# Nanobody substitutions at a strand-rich site on RecG

An arginine stands out from the strands of the target site, offering a positive charge on a surface that also carries acidic residues, two leucines and a valine. The target is the ATP-dependent DNA helicase RecG from Actinomycetes, possibly a single domain of it, and the binder is a nanobody (VHH) of 116 residues. All structures and outcomes here are computed predictions, plausible but untested by experiment.

Target sequence: MTSSRAARRRHLPTSPFKPPSVGPEPETYALDDQVTHEKYGLGRVIGVEEGVAVTIDFGLPILRIVAPYHKLVKL

Starting nanobody: QLQLVESGGGLVQAGGSLRLSCTASGSARAMGWFRQGPGKEREFVAVIVWKRGKAYYVDSVKGRFTISRDNAKNTLYLQMNSLKSEDTAVYYCAAFSSRRKDFAYWGKGTRVTVSS

Predicted complex (target, then binder):
């Protein structure tokens, strides 16, 4: 039997736009992550404001660091 | 499981230089040096992070110490220049465990004594 091509009732213009890859930040940080900072050395994440900031305990300084995290790396 | 063996410690005069080595039985995403001075808690000295290829230091050693790695030999180095008496400590090689989110593998340490 021949295959059937059902008529389509609507055709919408295909958008050629694709958003850029999602991933506006190269790294994400979670509670208890161990991190290093170019100035403050070794620390541990004790707070996360998703997409906004992380709070890190470096010992005596506890610091809130606002995105983007150019001087941080997650271990 | 991961075994770390430090070497290169010794007695050195203030202002002198020393290079520590740490041979690892395998790889880790980050390796570093910690130290424990007399009557003190163990403190962070330096770490090298494989993913970014960057080194990070405690402020007191910046400009004097350089951490590096030879990937072919699974060996971590700490070049210590302009040594001061406060650098006197047992130096430990450590490797990061991603599962534990912490440094979980430690060598037995190598002693560095800086005389004035």
């Amino acid at each position: 039997m021949t295959s059937s091509r059902a008529a389509r009732r609507r055709h919408l213009p295909t958008s050629p736009f694709k958003p850029p890859s999602v991933g506006p930040e190269p790294e994400t940080y979670a509670l208890d992550d161990q991190v290093t900072h170019e100035k403050y050395g070794l620390g541990r994440v004790i707070g996360v404001e998703e997409g906004v900031a992380v709070t890190i305990d470096f010992g005596l300084p506890i610091l809130r660091i606002v995105a983007p995290y150019h001087k941080l790396v997650k271990l | 499981q991961l075994q770390l063996v430090e070497s290169g410690g010794g007695l050195v005069q203030a202002g002198g230089s020393l290079r520590l080595s740490c041979t690892a039985s395998g790889s880790a995403r980050a390796m570093g040096w910690f130290r424990q001075g007399p009557g003190k808690e163990r403190e962070f000295v330096a770490v090298i992070v494989w993913k970014r290829g960057k080194a990070y230091y405690v402020d007191s050693v910046k400009g004097r110490f350089t951490i590096s790695r030879d990937n072919a030999k699974n060996t971590l180095y700490l070049q210590m220049n302009s040594l001061k008496s406060e650098d006197t400590a047992v130096y430990y090689c450590a490797a990061f465990s991603s599962r534990r989110k912490d440094f979980a593998y430690w060598g037995k340490g190598t002693r560095v004594t800086v005389s004035s």

Numbering runs sequentially along each chain and follows no antibody scheme. Target residues are labelled as such, and all others belong to the binder. Each candidate is made from and compared with the reference, the best design so far, which is initially the starting nanobody.

## 1. V47->H/D102->S

With V47->H/D102->S, predicted binding is greatly reduced. In the reference, V47 rests against target T36 and D102 forms a salt bridge with target R44. The candidate cannot be placed reliably on the target. Histidine may crowd the threonine, and serine lacks the charge for the bridge, but the two effects cannot be separated.

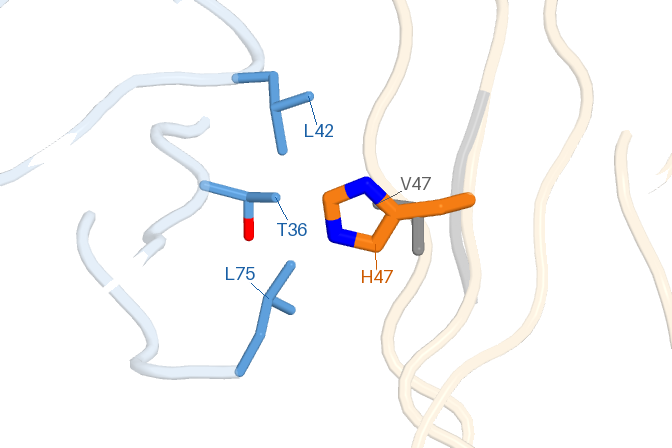
V47->H overlaid on the reference pose near target T36, L42 and L75, with the old side chain gray, the new one orange and target residues blue. In every panel, a dashed line is a polar contact in that particular model; the discussion ignores those that don't recur across predictions.

## 2. K101->Y/F103->N

K101->Y/F103->N is far inferior by the score. K101 pairs with target D33 and makes a backbone hydrogen bond to target R44, while F103 lies against target L42 and L75. No dependable pose emerges, plausibly because a complementary charge and a hydrophobic cover for the leucines are removed together.

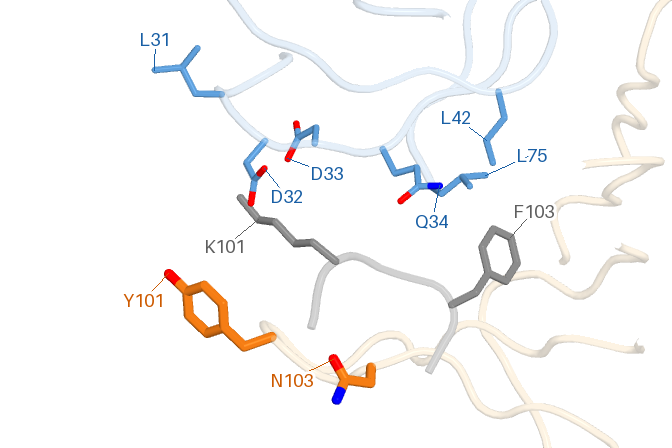
K101->Y/F103->N overlaid on the reference pose, with target D33, L42 and L75 among the residues drawn.

## 3. F96->Y/D102->L

F96->Y/D102->L sharply reduces predicted binding. The reference sets F96 against target Q34 and L75 and pairs D102 with target R44, whereas the candidate's placement is uncertain. Leucine cannot form the ion pair, and the added tyrosine hydroxyl may be hard to accommodate.

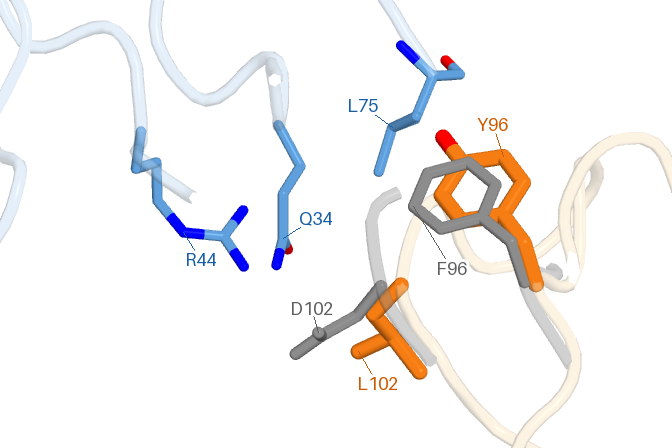
F96->Y/D102->L overlaid on the reference pose beside target Q34, R44 and L75.

## 4. Y56->V/S97->D

With Y56->V/S97->D, predicted binding is greatly improved, and this candidate becomes the reference. Y56 spans target T36, H37, E38 and V73, while the smaller valine sits against target T36 and G41. Position 97 has no stable target contact before or after.

Elsewhere, A30 gains packing against target L75, as does K101 against target D33. V47 loosens from target T36, and K62 loses its hydrogen bond to the backbone of target E38. The smaller side chain may let the nanobody settle differently, although an indirect contribution from D97 remains possible.

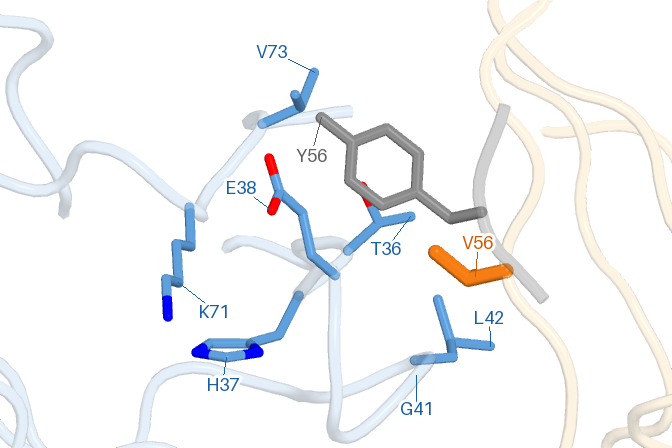
Y56->V among target residues including T36, H37, E38, G41 and V73.

## 5. R29->G/R52->Y

R29->G/R52->Y leaves predicted binding essentially unchanged, so the reference stays. Glycine gives up R29's hydrogen bond to the backbone of target K74 and its packing against target L75. Tyrosine keeps R52's contact with target V73, and V49 now reaches target L75. Either the R29 contacts matter little or the other changes offset their loss.

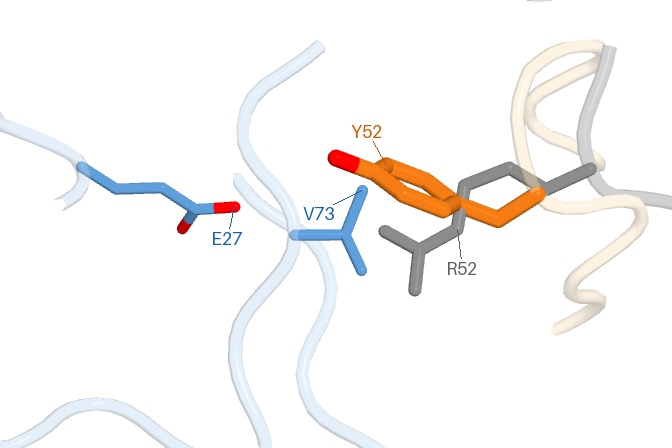
R52->Y with target E27 and V73.

## 6. A30->L/R52->I

By the score, A30->L/R52->I is far inferior. In the reference, A30 touches target L75 and R52 touches target V73. The candidate has no reliable pose to inspect. Leucine may be too large for alanine's space, or branched isoleucine may fit poorly where arginine lies.

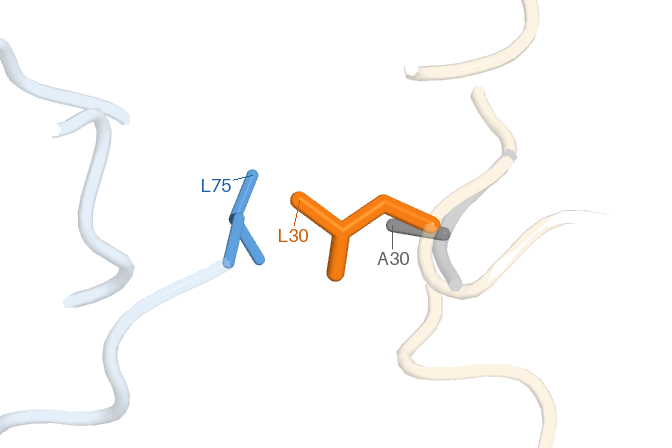
A30->L overlaid on the reference pose next to target L75.

## 7. K54->Y/F96->E

K54->Y/F96->E brings a large reduction in predicted binding. K54 lies against target E38 and forms a salt bridge with it, while F96 covers target Q34 and L75. The new contacts cannot be assigned with confidence. Placing a carboxylate beside a leucine is probably costly, and the change at 54 may also contribute.

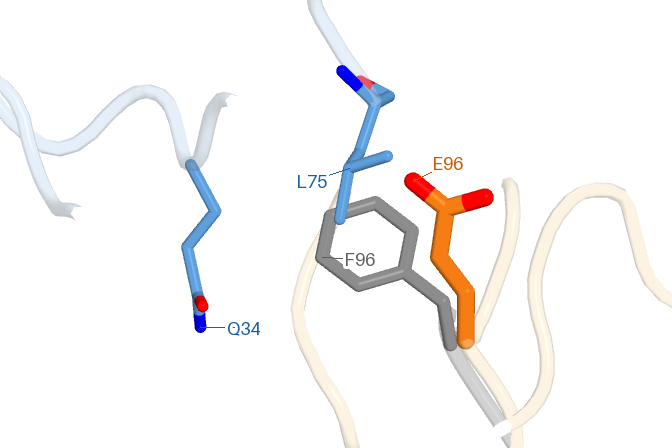
F96->E overlaid on the reference pose near target Q34 and L75.

## 8. F96->L/D102->S

For F96->L/D102->S, predicted binding is strongly reduced. In the current reference, D102 hydrogen-bonds to target Q34 as well as pairing with target R44, and F96 meets the same glutamine. The candidate finds no convincing pose, perhaps because both partners of that glutamine change at once.

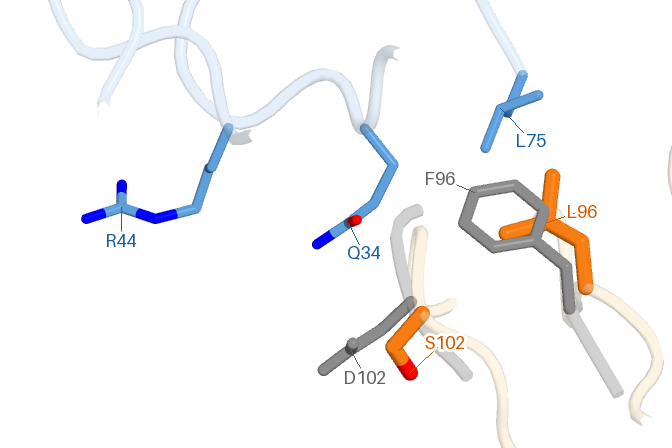
F96->L/D102->S with target Q34, R44 and L75.

## 9. R52->D/V56->Y

R52->D/V56->Y is inferior by the score. Aspartate loses R52's contact with target V73, and V49 also leaves that residue. Tyrosine regains its starting contacts, and V47 and K62 recover theirs, while packing is lost between A30 and target L75 and between K101 and target D33. This reversal of candidate 4's pattern suggests that position 56 influences how the nanobody sits, though D52 may share the cost.

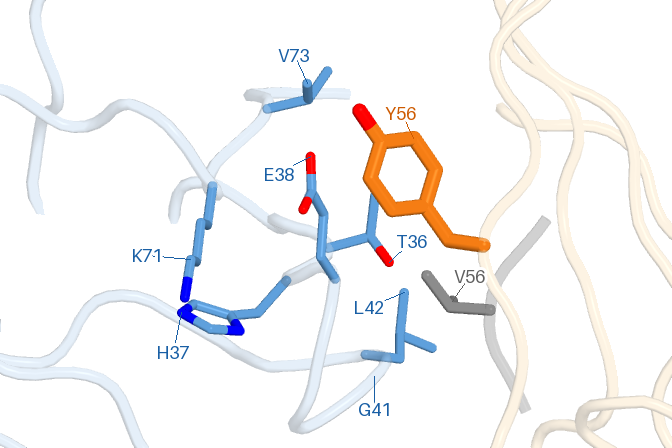
V56->Y among target residues including T36, H37, E38, G41 and V73.

## 10. V47->I/D102->L

V47->I/D102->L greatly reduces predicted binding. V47 only grazes target T36 and L42, and isoleucine makes fuller contact with the latter. L102, however, holds neither target Q34 nor target R44, and packing is lost between A30 and target L75 and between K101 and target D33. The added hydrophobic contact apparently cannot offset these losses.

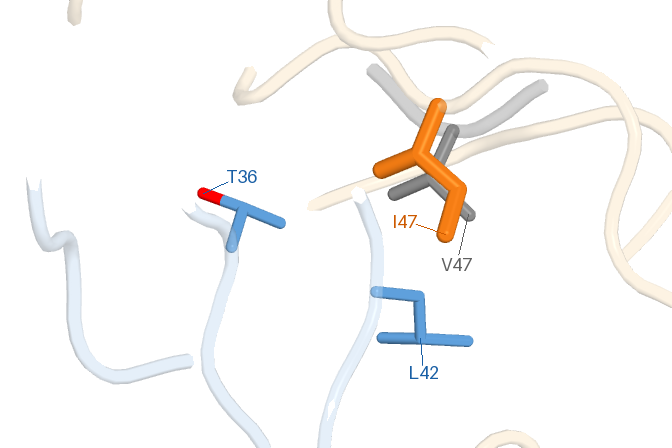
V47->I beside target T36 and L42.

## 11. V47->T/F96->L

The V47->T/F96->L candidate is far inferior by the score. Threonine hydrogen-bonds to target T36 and touches target L75, while L96 retains phenylalanine's partners, target Q34 and L75. F44 gains target T36, and K54 and V56 gain target V73, but V49 leaves that valine and R29 releases target K74 and L75. These mixed changes do not clearly explain so large a drop.

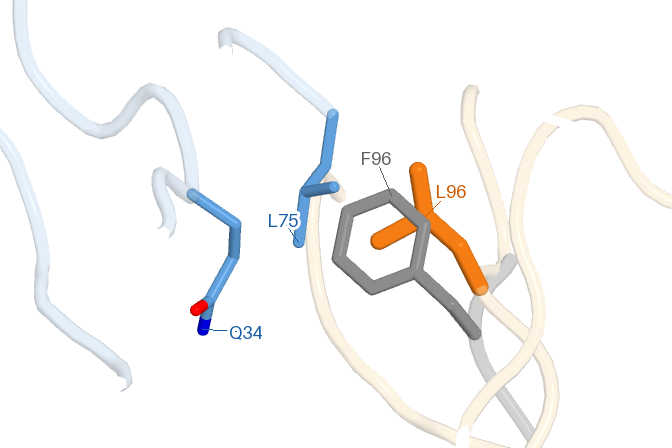
F96->L against target Q34 and L75.

## 12. K51->D/K54->N

K51->D/K54->N improves predicted binding, and both substitutions pass into the reference. K51, paired with target E27 in the starting design, has no persistent contact by this stage, and neither does D51. Asparagine gives up K54's salt bridge with target E38 and only brushes target T36 and V73. The contacts do not account for the gain, but they suggest that this bridge is dispensable.

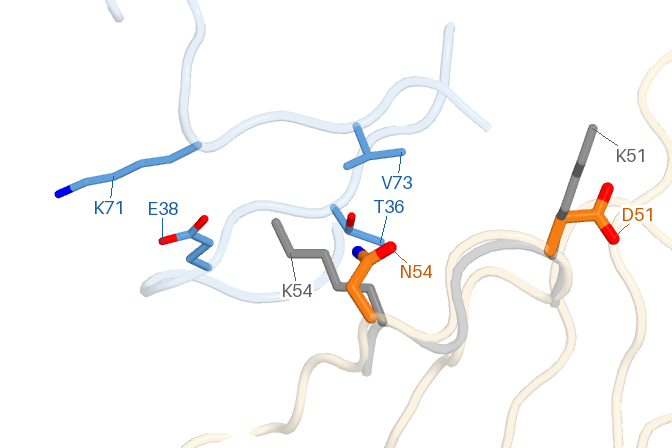
K51->D/K54->N with target T36, E38, K71 and V73.

## 13. R52->G/D102->F

With R52->G/D102->F, predicted binding is reduced. Glycine loses the contact with target V73, and phenylalanine merely skims target Q34, with no bridge to target R44. Neighbouring K101 also loses its hydrogen bond to the backbone of target L31, its packing against target D32 and its salt bridge with target D33. D102 may therefore help position the lysine.

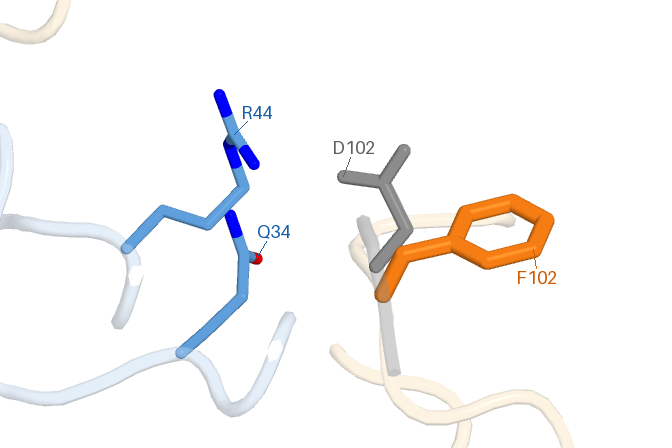
D102->F near target Q34 and R44.

## 14. K101->M/D102->F

K101->M/D102->F is far inferior by the score. In the reference, these adjacent residues together engage target L31, D32, D33, Q34 and R44. Their nonpolar replacements can form neither salt bridge, which may be why no trustworthy pose results.

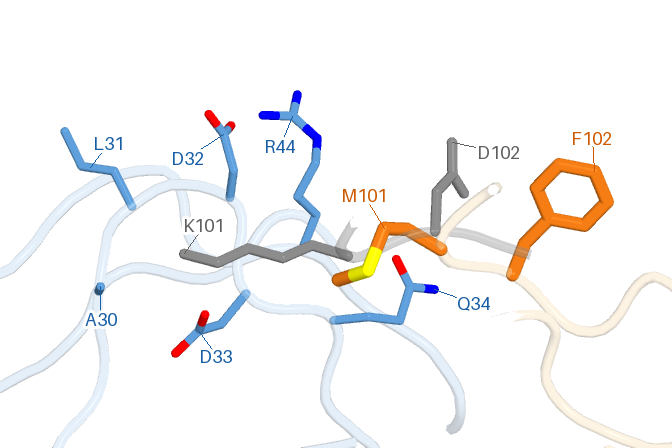
K101->M/D102->F with target A30 through Q34 and target R44.

## 15. V56->Y/D102->L

Under V56->Y/D102->L, predicted binding is sharply reduced. Tyrosine trades valine's contact with target G41 for target H37, E38 and V73, while leucine loses the bridge to target R44 and scarcely reaches target Q34. V49 and R52 leave target V73, and K101 loses its hydrogen bond to target L31. Broader contact at 56 again accompanies losses elsewhere.

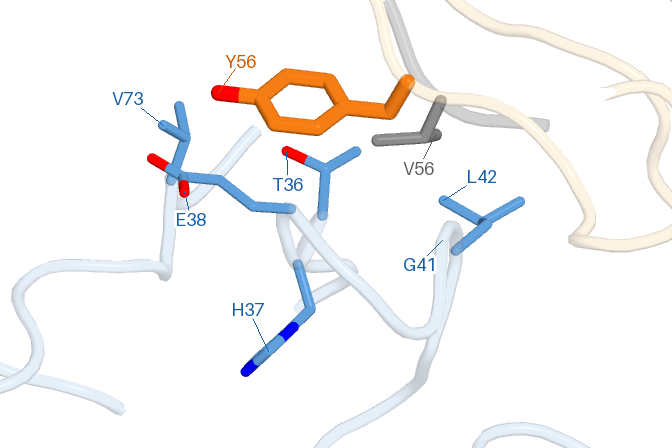
V56->Y with target T36, H37, E38, G41, L42 and V73.

## 16. A30->L/D102->N

A30->L/D102->N greatly reduces predicted binding. The pose is too uncertain to show what replaces the contacts of A30 with target L75 and of D102 with target Q34 and R44. Asparagine keeps aspartate's size without its charge, suggesting that charge matters, but L30 may be responsible instead, as it also appears in candidate 6.

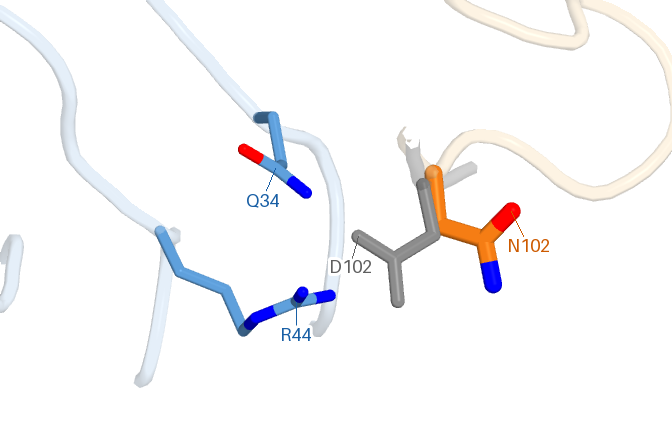
D102->N overlaid on the reference pose beside target Q34 and R44.

## 17. N54->K/D102->L

By the score, N54->K/D102->L is inferior. Lysine restores the salt bridge with target E38 as leucine removes the one with target R44. K101 also loses contact with target L31, D32 and Q34. The bridges appear unequal in value, perhaps because the one from D102 belongs to a wider polar network.

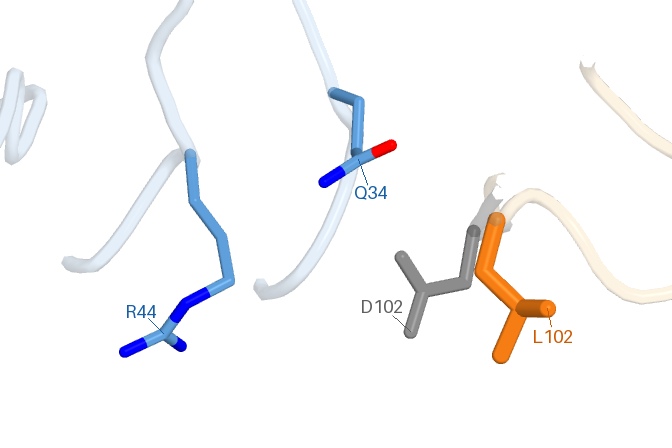
D102->L near target Q34 and R44.

## 18. R29->Y/V56->Y

With R29->Y/V56->Y, predicted binding is strongly reduced. In the reference, R29 engages target K74 and L75, and V56 fits against target T36 and G41. The candidate has no reliable placement, and either aromatic ring could be obstructing the fit.

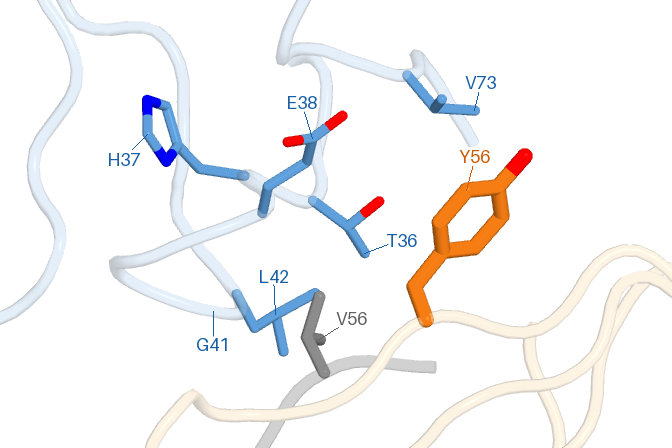
V56->Y overlaid on the reference pose, with target T36, E38, G41 and V73 among the residues drawn.

## The final design and what the target favors

The best design is candidate 12, which carries K51->D/K54->N/Y56->V/S97->D and is far superior to the start by the score.

Final nanobody: QLQLVESGGGLVQAGGSLRLSCTASGSARAMGWFRQGPGKEREFVAVIVWDRGNAVYVDSVKGRFTISRDNAKNTLYLQMNSLKSEDTAVYYCAAFDSRRKDFAYWGKGTRVTVSS

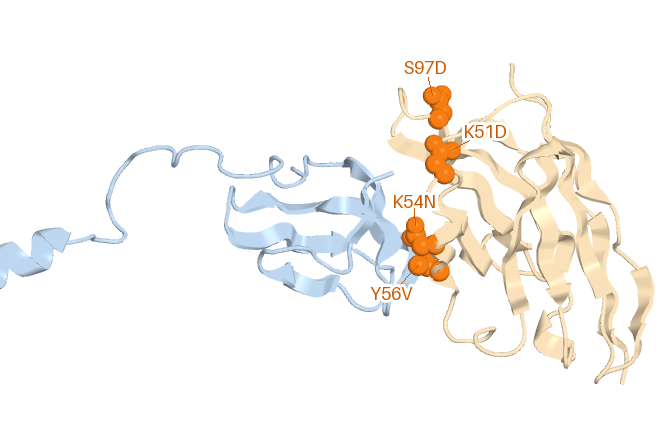
The final complex, with the target pale blue, the binder pale orange and side chains that differ from the start as orange spheres.

Because every candidate changes two positions, preferences for single residues are inferences. The predictions favor adjacent opposite charges, with K101 facing target D33 and D102 facing target R44 and Q34. They also favor phenylalanines at 96 and 103, which between them cover target Q34, L42 and L75. F34 and F44, never varied, add packing around target L42, and V49 adds it at target V73.

Small side chains appear to suit the surrounding positions: alanine at 30, valine at 47 and valine at 56, against target T36 and G41. At 52, arginine or tyrosine can maintain contact with target V73. The lysines at 51 and 54 appear unnecessary, with aspartate and asparagine preferred as a pair.

The predictions disfavor designs that remove the charge at 101 or 102, replace F96 or F103, or add bulk at 30 or 56, even when those designs gain contacts elsewhere.